# Mutating an antibody against the protease Prp

The surface this antibody covers is a sheet of strands bordered by loops, where aromatic and aliphatic side chains lie among charged and polar ones. It belongs to the ribosomal processing cysteine protease Prp from Carnobacteriaceae. All structures and outcomes here are computational predictions, untested by experiment.

Target sequence: MIIAKFIENSKGLIYSFEITGHAGYAEAGEDIVCAAVSVLAIETVNSIDKMADHQMFVEEADNDGGYLFAQIKPNLSENQAQVTQILLKHLYLSLQDVATTYPDYVTIETI

Starting antibody Fv: VH: QVQLVQSGAEVKKPGASVKVSCKAFGYTLTDHDMHWVRQAPGQGLEWVGWIIIALDKTNYAQKFQGRVTMTRDTSISTAYMELSRLRSDDTAVYYCARSERFYYAMDIWGQGTMVTVSS VL: DIQMTQSPSSVSASVGDRVTIACRASESIGNSLNWYQQRPGKAPQLLIYAADELESGVPSRFSGSGSGTDFTLTINSLQPEDFATYYCQQTYSQHITFGGGTKLEIK

Computed backbone of the complex, before any changes:
């Protein structure tokens, strides 16, 4: 089971996300659910870097896989914050679609 | 009023552990993160680490890695810091400080907890 | 870790003086710098965030400036309650660091 947690600030802005676990849909290297979640999450971080000039704090598992943490940098400009939030919301909506298609393998939580 | 109230002073022997509590009033604990900062007598501020309360996710200063554990109990609005294998140079005032998430500024501090390590 | 170097380590001044405290980062931190005041026997209090933004309730005689590696806290028209120790803090990295502090003493 993949668990994706999105943390908002008091204004409803996404502050960080954490993705843990493995889908268990298929073996490593053949698990399309794990691949979809990983690509969406990694490419969102990369897009925020390129489009918002914003290098988020990122932590990945270095031995087991199945862990990704990302958190916004402090003191973002208004434009950086806007683009960052659009891309993070896009990630949230995209992962909801994956969870809808694979409800036994992906769970999304907002906290 | 927003405030952080810490547990009372502790006197410990070398090798023991101490657990300091930090109770939040006037805000929802999961809406902010918590730092722990210590200050040895006559010395400056030293960051121990932080916990993202909502995730139960911690990040510790390298100096404390393996000796410190930061936890929380959201049902009682309380954060904790436990420091093990105490030495005399761990004698300090230990502060909890909440951080605001946009600027990471430590805007509310607890009153501090004196931990004295002596044989 | 990003090292923060404060200077001077202490300064003596009189009420009414203008005091300037410097903070230098070992690498560029943009504007991710905060300033704290600690009065004797008290917890630190936030003065300035994002290098130059005054925290609510902080007197306007305090100001911050700088970006990148070099930052300054200025106190105009020093008051008796301003005799304290001042710390800078960077938030640019995941590992928070403070400057060594600057003690402001009455002359």
């Amino acid at each position: 089971m993949i668990i994706a947690k999105f943390i908002e600030n008091s204004k409803g802005l996404i502050y960080s996300f954490e993705i843990t676990g493995h889908a268990g849909y298929a073996e490593a290297g053949e698990d399309i659910v794990c691949a979809a979640v990983s690509v969406l999450a990694i490419e969102t971080v990369n897009s925020i870097d390129k489009m918002a000039d914003h290098q988020m704090f990122v932590e990945e598992a270095d031995n087991d896989g199945g862990y990704l943490f990302a958190q916004i940098k402090p003191n973002l400009s208004e434009n950086q914050a806007q683009v960052t939030q659009i891309l993070l919301k896009h990630l949230y909506l995209s992962l909801q679609d994956v969870a809808t298609t694979y409800p036994d393998y992906v769970t999304i939580e907002t906290i | 009023q927003v405030q952080l109230v810490q547990s009372g002073a502790e006197v410990k022997k070398p090798g023991a552990s101490v657990k300091v509590s930090c109770k939040a009033f006037g805000y929802t604990l999961t809406d902010h993160d918590m730092h722990w900062v210590r200050q040895a007598p006559g010395q400056g501020l030293e960051w121990v680490g932080w916990i993202i309360i909502a995730l139960d996710k911690t990040n510790y200063a390298q100096k404390f890695q393996g000796r410190v554990t930061m936890t929380r109990d959201t049902s009682i609005s309380t954060a904790y810091m436990e420091l093990s294998r105490l030495r005399s140079d761990d004698t300090a005032v230990y502060y909890c400080a909440r951080s605001e998430r946009f600027y990471y500024a430590m805007d509310i501090w607890g009153q501090g907890t004196m931990v004295t390590v002596s044989s | 870790d990003i090292q923060m170097t404060q200077s001077p380590s202490s300064v003596s001044a009189s009420v009414g003086d203008r005091v300037t405290i410097a903070c230098r980062a070992s690498e560029s931190i943009g504007n991710s710098l905060n300033w704290y005041q600690q009065r004797p026997g008290k917890a630190p209090q936030l003065l300035i965030y994002a290098a130059d933004e005054l925290e609510s309730g902080v007197p306007s005689r305090f100001s911050g400036s700088g970006s990148g590696t070099d930052f300054t806290l200025t106190i105009n028209s020093l008051q008796p309650e301003d005799f304290a120790t001042y710390y800078c803090q960077q938030t640019y990295s995941q590992h928070i660091t403070f400057g060594g502090g600057t003690k402001l003493e009455i002359k």

Numbering runs sequentially along each chain, without an antibody numbering scheme.

At the start, heavy-chain W50, I52, L55 and K57, in the binding loop CDR-H2, lie against the target's strands. Heavy-chain D33 in CDR-H1 joins R101 and Y104 in CDR-H3 around target Y15. The light chain reaches target F57 and N75. Each candidate is made from the running best and compared with it, beginning with this design.

## Heavy-chain I53P/R101Y and light-chain Q94P

Predicted binding is greatly reduced. Beforehand, heavy-chain R101 hydrogen-bonds to the backbone of target E8 and rests on target Y15, light-chain Q94 in CDR-L3 meets target F57, and heavy-chain I53 has no consistent contact. The candidate cannot be placed reliably on the target, so its new contacts are unknown.

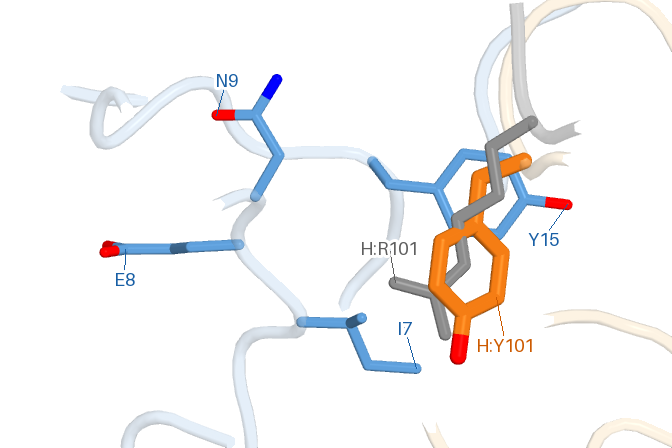
Heavy-chain R101Y near target E8, N9 and Y15, with the old side chain gray, the new one orange and target residues blue. Each close-up shows one of several predicted models, with close polar atoms joined by dashes; the text follows the consensus of the predictions, so the two can differ.

## Heavy-chain K57M/Y104H

This candidate is predicted to bind far more weakly, and its position is uncertain. Heavy-chain K57 forms a salt bridge with target E59 and a hydrogen bond to target Y67, using an amino group that methionine lacks. Heavy-chain Y104 sits among target Y15, F57, Q71 and P74 and hydrogen-bonds to the backbone of target I72, which the shorter histidine may not reach.

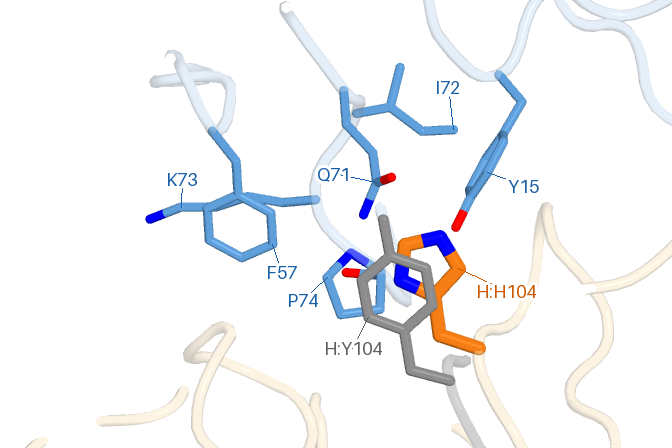
Heavy-chain Y104H among target Y15, F57, I72 and P74.

## Heavy-chain K57V/R101F

The pair is predicted to be severely damaging, and no dependable complex emerges. Two long, positive side chains become hydrophobic. Valine cannot pair with target E59, and a phenyl ring has no hydrogen-bond donor for the backbone of target E8, so lost polar contacts are a plausible cause.

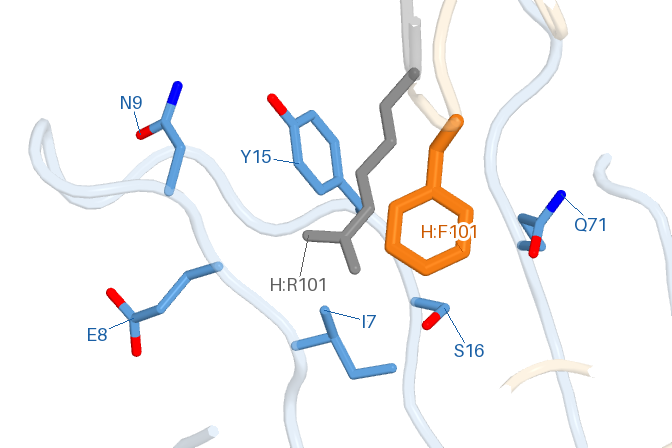
Heavy-chain R101F beside target E8, N9 and Y15.

## Heavy-chain D33F/R101F

Predicted affinity decreases sharply. Both original residues touch target Y15, and heavy-chain D33 also hydrogen-bonds to it. Two phenyl rings might crowd that tyrosine while removing its polar partner, although the modelled arrangement is too uncertain to confirm this.

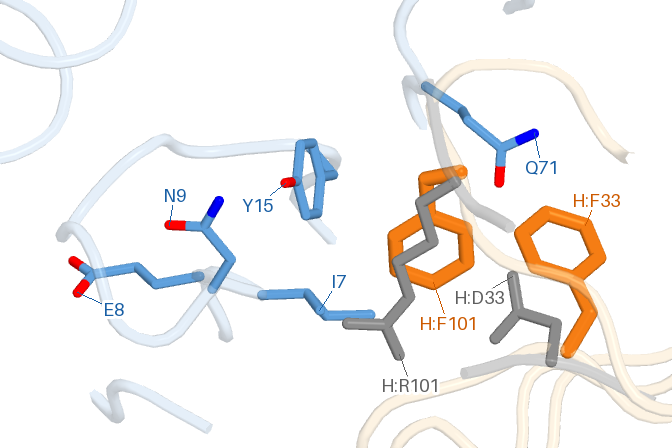
Heavy-chain D33F/R101F with target E8, Y15 and Q71.

## Heavy-chain R101L/Y104F and light-chain T91I

The result is a poorer predicted binder. Heavy-chain L101 touches target N9 and Y15 but loses the hydrogen bond to target E8. Heavy-chain F104 stays against target Y15 and P74 but gives up target F57, Q71 and the bond to I72. Light-chain I91 sits more firmly on target P74, and other contacts appear nearby, yet these apparently fail to compensate.

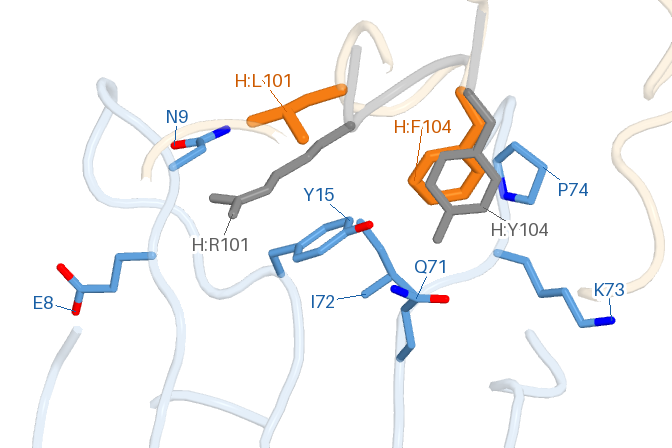
Heavy-chain R101L/Y104F with target E8, Y15, I72 and P74.

## Heavy-chain L55F and light-chain N31Q

Predicted binding is essentially unchanged, and the starting design remains the running best. Heavy-chain F55 keeps leucine's contacts with target K5, I7, E18 and F69 and adds target S16 and F17. Light-chain Q31 in CDR-L1 gains a backbone hydrogen bond with target N75, while heavy-chain K57 loses its bond to target Y67. The strands seem to accommodate a larger hydrophobic group, but extra contact need not mean a better design.

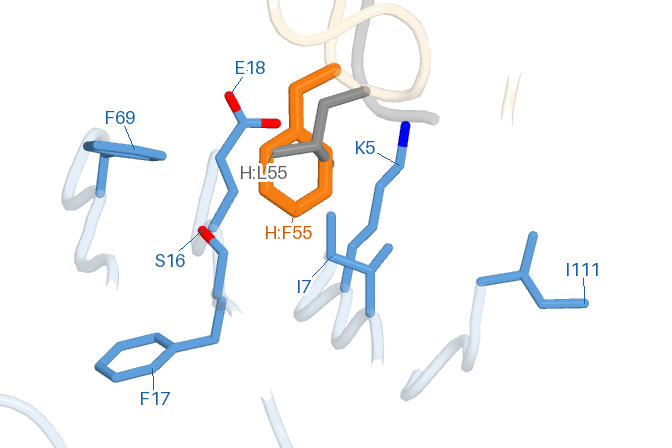
Heavy-chain L55F over target K5, I7, S16, F17, E18 and F69.

## Heavy-chain K57I and light-chain Q94V

These mutations are predicted to weaken binding greatly, leaving no trustworthy placement. Branched hydrophobic side chains could in principle still cover target F69 and F57, as the originals do. Isoleucine, however, cannot reproduce lysine's polar interactions with target E59 and Y67.

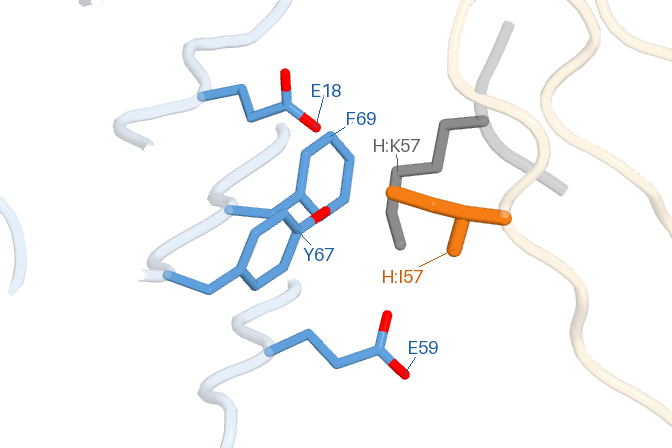
Heavy-chain K57I near target E59, Y67 and F69.

## Heavy-chain D33N/L55K/F102L

This is a much poorer predicted binder, with no settled orientation. Heavy-chain D33N removes a charge beside target Y15, and heavy-chain L55K adds one near target K5 and the hydrophobic I7 and F69, where it may be unwelcome. Heavy-chain F102 bonds to target N75 backbone to backbone, which leucine could also do, so its role is unclear.

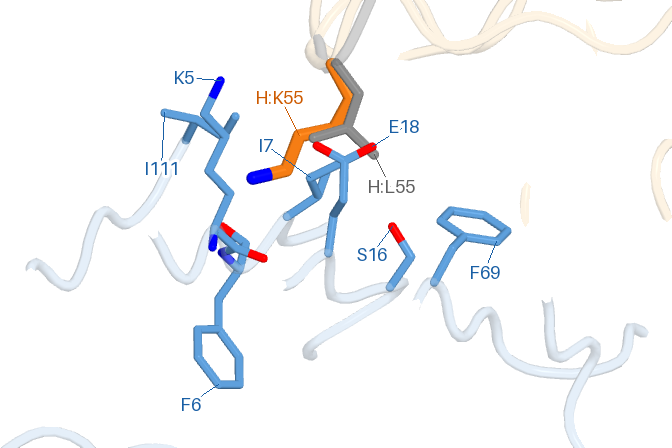
Heavy-chain L55K, overlaid on the earlier design's pose, with target K5, I7, E18 and F69.

## Heavy-chain D33H/L55E

Predicted affinity falls steeply, and the new contacts cannot be read reliably. Histidine may disturb the hydrogen bond to target Y15, while glutamate brings negative charge toward target E18. Both charges at heavy-chain position 55 accompany large losses, suggesting a hydrophobic preference, but both candidates also alter heavy-chain D33.

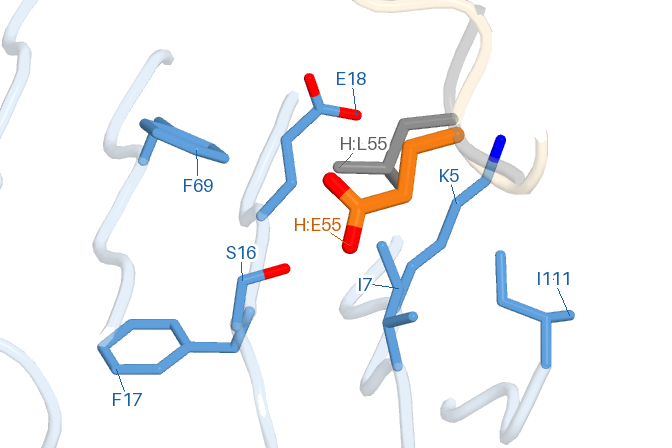
Heavy-chain L55E, overlaid on the earlier design's pose, with target K5, I7, E18 and F69.

## Light-chain I29V/T91V

This candidate is predicted to bind more tightly and becomes the running best. Light-chain position 29 has no consistent target contact before or after. Light-chain T91 grazes target F57, P74 and N75, and its valine replacement grazes only P74.

The gains lie elsewhere: heavy-chain A54 and L55 reach target I111, and heavy-chain Y104 hydrogen-bonds to target Q71. The mutations may subtly change how the antibody sits, though neither can be credited alone.

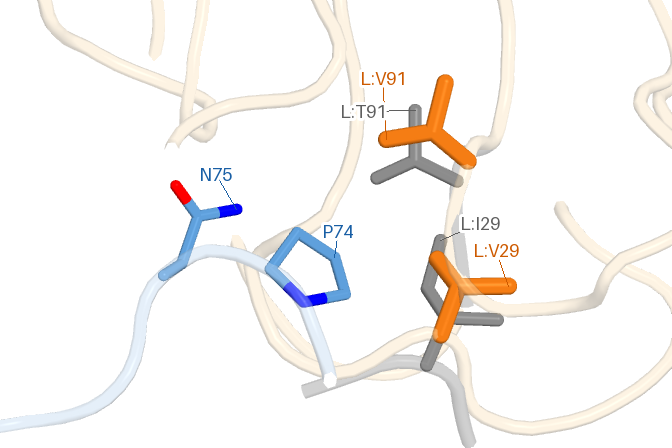
Light-chain I29V/T91V with target P74 and N75.

## Heavy-chain T30I/K57H and light-chain Q94P

Predicted binding is reduced. Heavy-chain H57 still touches target E59 and F69 and hydrogen-bonds to target Y67, but the salt bridge disappears, as expected for a mostly neutral side chain. Heavy-chain I30 stays clear of the target, and light-chain P94 retains target F57. Elsewhere, light-chain Y92 gains target K73, while heavy-chain A54 loses target I7 and, along with heavy-chain L55, target I111. A loosened CDR-H2 is a reasonable explanation.

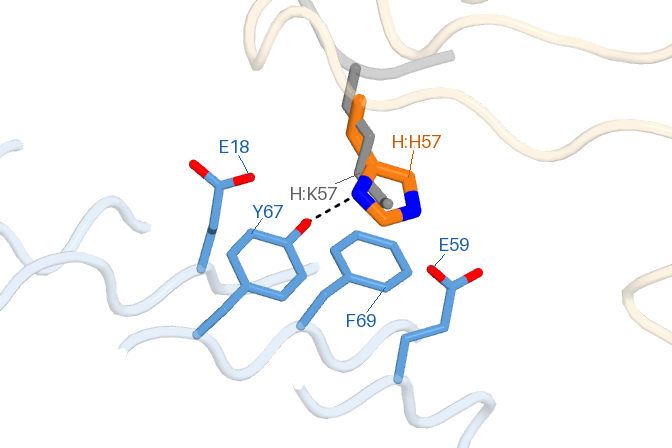
Heavy-chain K57H beside target E59, Y67 and F69.

## Heavy-chain K57G/F102M and light-chain S32I

The combination is predicted to be highly damaging and gives no credible bound structure. Glycine removes the side chain that engages target E59, Y67 and F69. Light-chain S32 hydrogen-bonds to target N75, and isoleucine lacks its hydroxyl. Methionine could preserve the backbone bond from heavy-chain F102 to target N75, but whether it does is unknown.

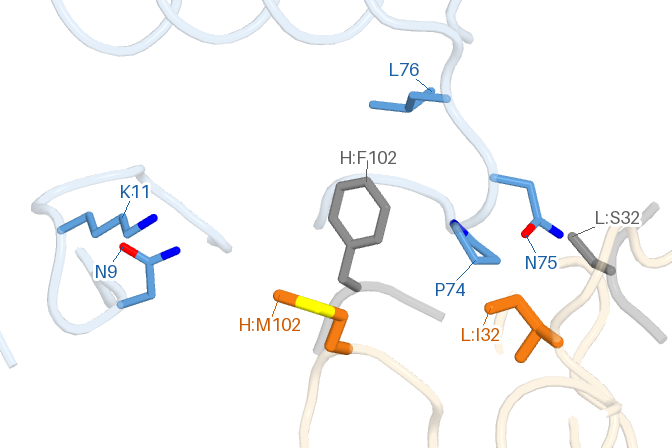
Heavy-chain F102M and light-chain S32I near target N9, P74 and N75.

## Heavy-chain A54W/Y104Q and light-chain N31I

Much weaker binding is predicted, with the antibody's placement unresolved. The small heavy-chain A54 fits against target I7 and I111, where tryptophan may be too bulky. Heavy-chain Y104Q removes the ring that meets target Y15, F57 and P74. Light-chain N31 only brushes target N75 and has less to lose.

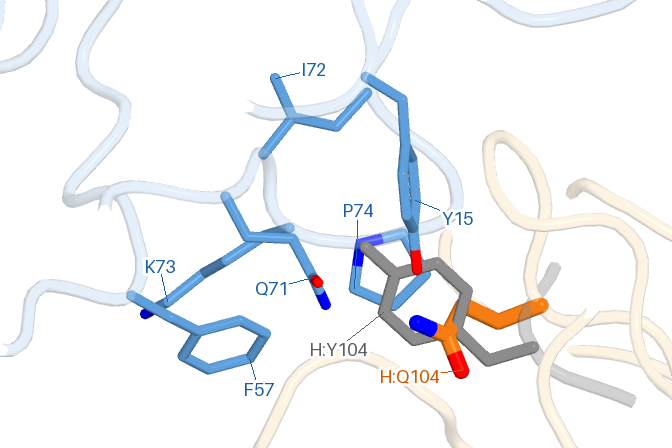
Heavy-chain Y104Q among target Y15, F57, Q71, I72 and P74.

## Heavy-chain K57V and light-chain N31S

Predicted affinity decreases. Heavy-chain V57 keeps contact with target F69 but loses target E59 and Y67, and heavy-chain A54 and L55 slip away from target I111. Light-chain S31 skims target N75 just as asparagine does. Hydrophobic contact alone thus seems an inadequate substitute for the lysine.

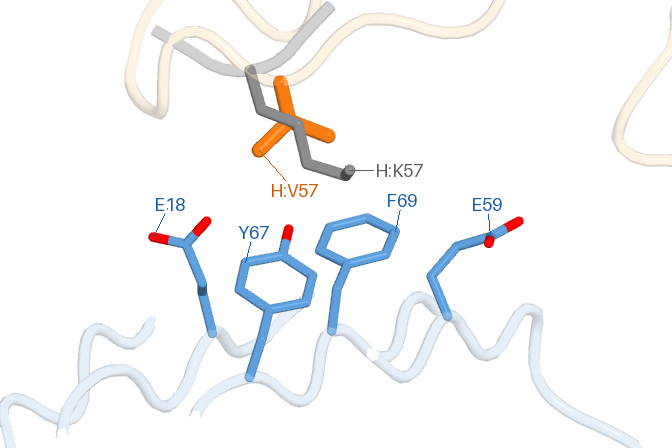
Heavy-chain K57V with target E59, Y67 and F69.

## Heavy-chain I53P/Y103K

The pair is predicted to be advantageous, and both mutations join the running best. Heavy-chain position 53 still makes no lasting contact, and heavy-chain K103, like the tyrosine, only grazes target P74 and N75. Nearby, heavy-chain F102 gains target Y15, while heavy-chain Y104 loses its hydrogen bond to target Q71.

These contacts do not clearly explain the gain, though proline may stiffen CDR-H2. Heavy-chain I53P also appears in the first candidate, showing why a poor combination does not condemn each member.

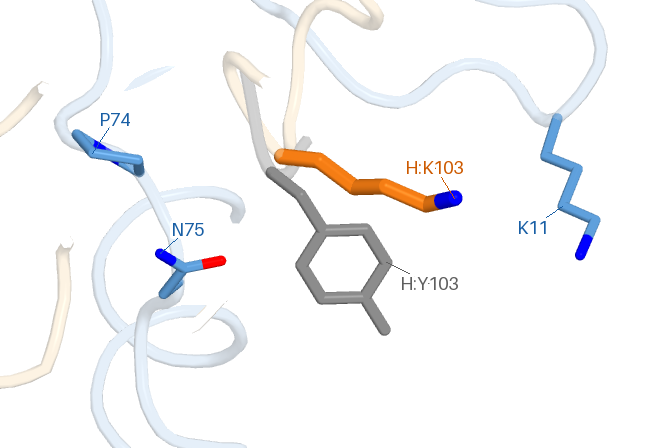
Heavy-chain Y103K near target K11, P74 and N75.

## Heavy-chain Y104F and light-chain S32Y

Predicted binding is sharply reduced. Heavy-chain F104 retains target F57 and P74 but loses its contact with target Y15, including a hydrogen bond present in the running best, and its bond to the backbone of target I72. Light-chain Y32 spreads over target K73, P74 and N75 without serine's hydrogen bond. Both sites lose polar partners, which the added surface contact apparently cannot offset.

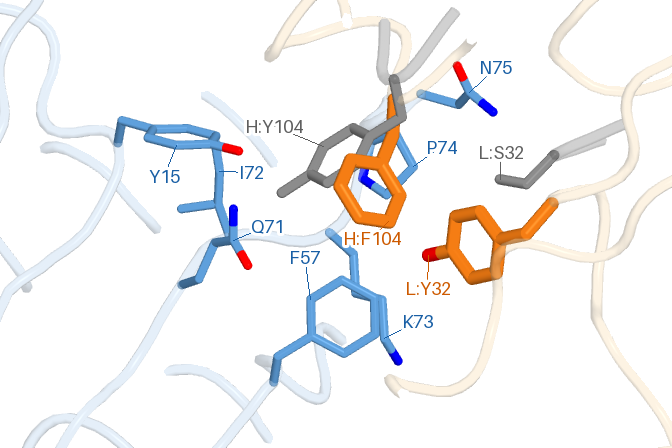
Heavy-chain Y104F and light-chain S32Y with target Y15, I72, P74 and N75.

## Heavy-chain T30I/K103T and light-chain Q94P

Predicted affinity increases, making this the new running best. Heavy-chain I30 now just reaches target I111, heavy-chain T103 remains at the fringe of target P74 and N75, and light-chain P94 keeps glutamine's contact with target F57. Heavy-chain W50 gains target F57 as heavy-chain Y104 leaves it, and heavy-chain L55 loses target I111.

No contact clearly accounts for the improvement. Heavy-chain T30I and light-chain Q94P fare poorly alongside heavy-chain K57H, which points toward that histidine as the earlier liability, although the backgrounds differ.

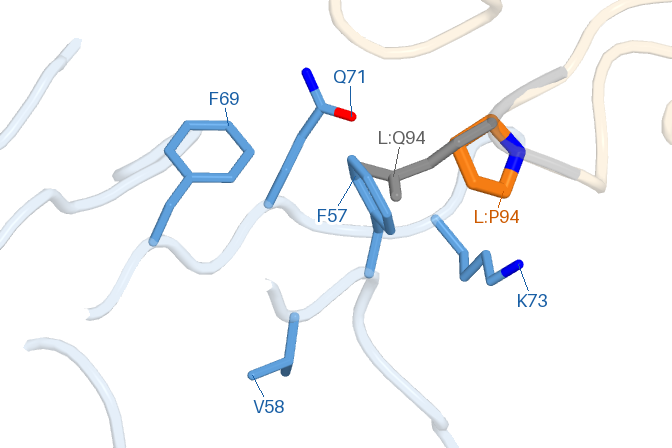
Light-chain Q94P near target F57, Q71 and K73.

## Heavy-chain F102M and light-chain S32R

This candidate is a far poorer predicted binder. Heavy-chain M102 keeps the backbone bond to target N75 but exchanges target Y15 and I72 for N9. Light-chain R32 leaves target N75 to touch target P74 and hydrogen-bond to its backbone. Heavy-chain R101 regains its bond to target E8, while heavy-chain W50 loses target F69. The missing ring, the bulkier arginine or both may spoil the fit.

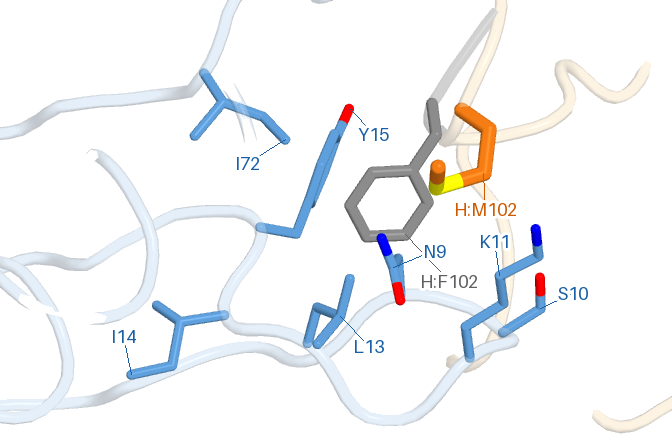
Heavy-chain F102M with target N9, Y15 and I72.

## The final design

The overall best carries heavy-chain T30I/I53P/Y103T and light-chain I29V/T91V/Q94P. It is predicted to bind far more tightly than the start, with a confidently modelled interface.

Final sequence: VH: QVQLVQSGAEVKKPGASVKVSCKAFGYTLIDHDMHWVRQAPGQGLEWVGWIIPALDKTNYAQKFQGRVTMTRDTSISTAYMELSRLRSDDTAVYYCARSERFTYAMDIWGQGTMVTVSS VL: DIQMTQSPSSVSASVGDRVTIACRASESVGNSLNWYQQRPGKAPQLLIYAADELESGVPSRFSGSGSGTDFTLTINSLQPEDFATYYCQQVYSPHITFGGGTKLEIK

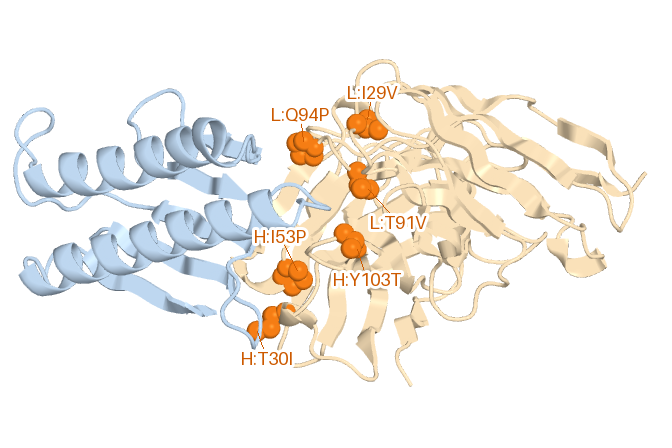
The whole final complex, with the target pale blue, the antibody pale orange and side chains that differ from the start as orange spheres.

## What this target wants from a binder

Over the strands, the predictions favor hydrophobic cover for target I7, F57 and F69, supplied by heavy-chain W50, I52, a small A54 and L55, together with light-chain P94. Phenylalanine also appears tolerated at heavy-chain position 55. Heavy-chain K57 adds a long, positive side chain that pairs with target E59 and hydrogen-bonds to target Y67.

Around target Y15 and the loop from I72 to N75, they favor aromatic rings combined with hydrogen bonds. Heavy-chain D33, R101, F102 and Y104 surround the target tyrosine, with heavy-chain Y104 apparently needing both ring and hydroxyl, while the small, polar light-chain S32 engages target N75.

The predictions disfavor trading these polar groups for hydrophobic bulk, removing those rings, or putting charge at heavy-chain position 55. Because every candidate combines mutations, these preferences remain inferences. The predicted gains all come from keeping the central residues and adjusting positions at the edge of the interface or behind it.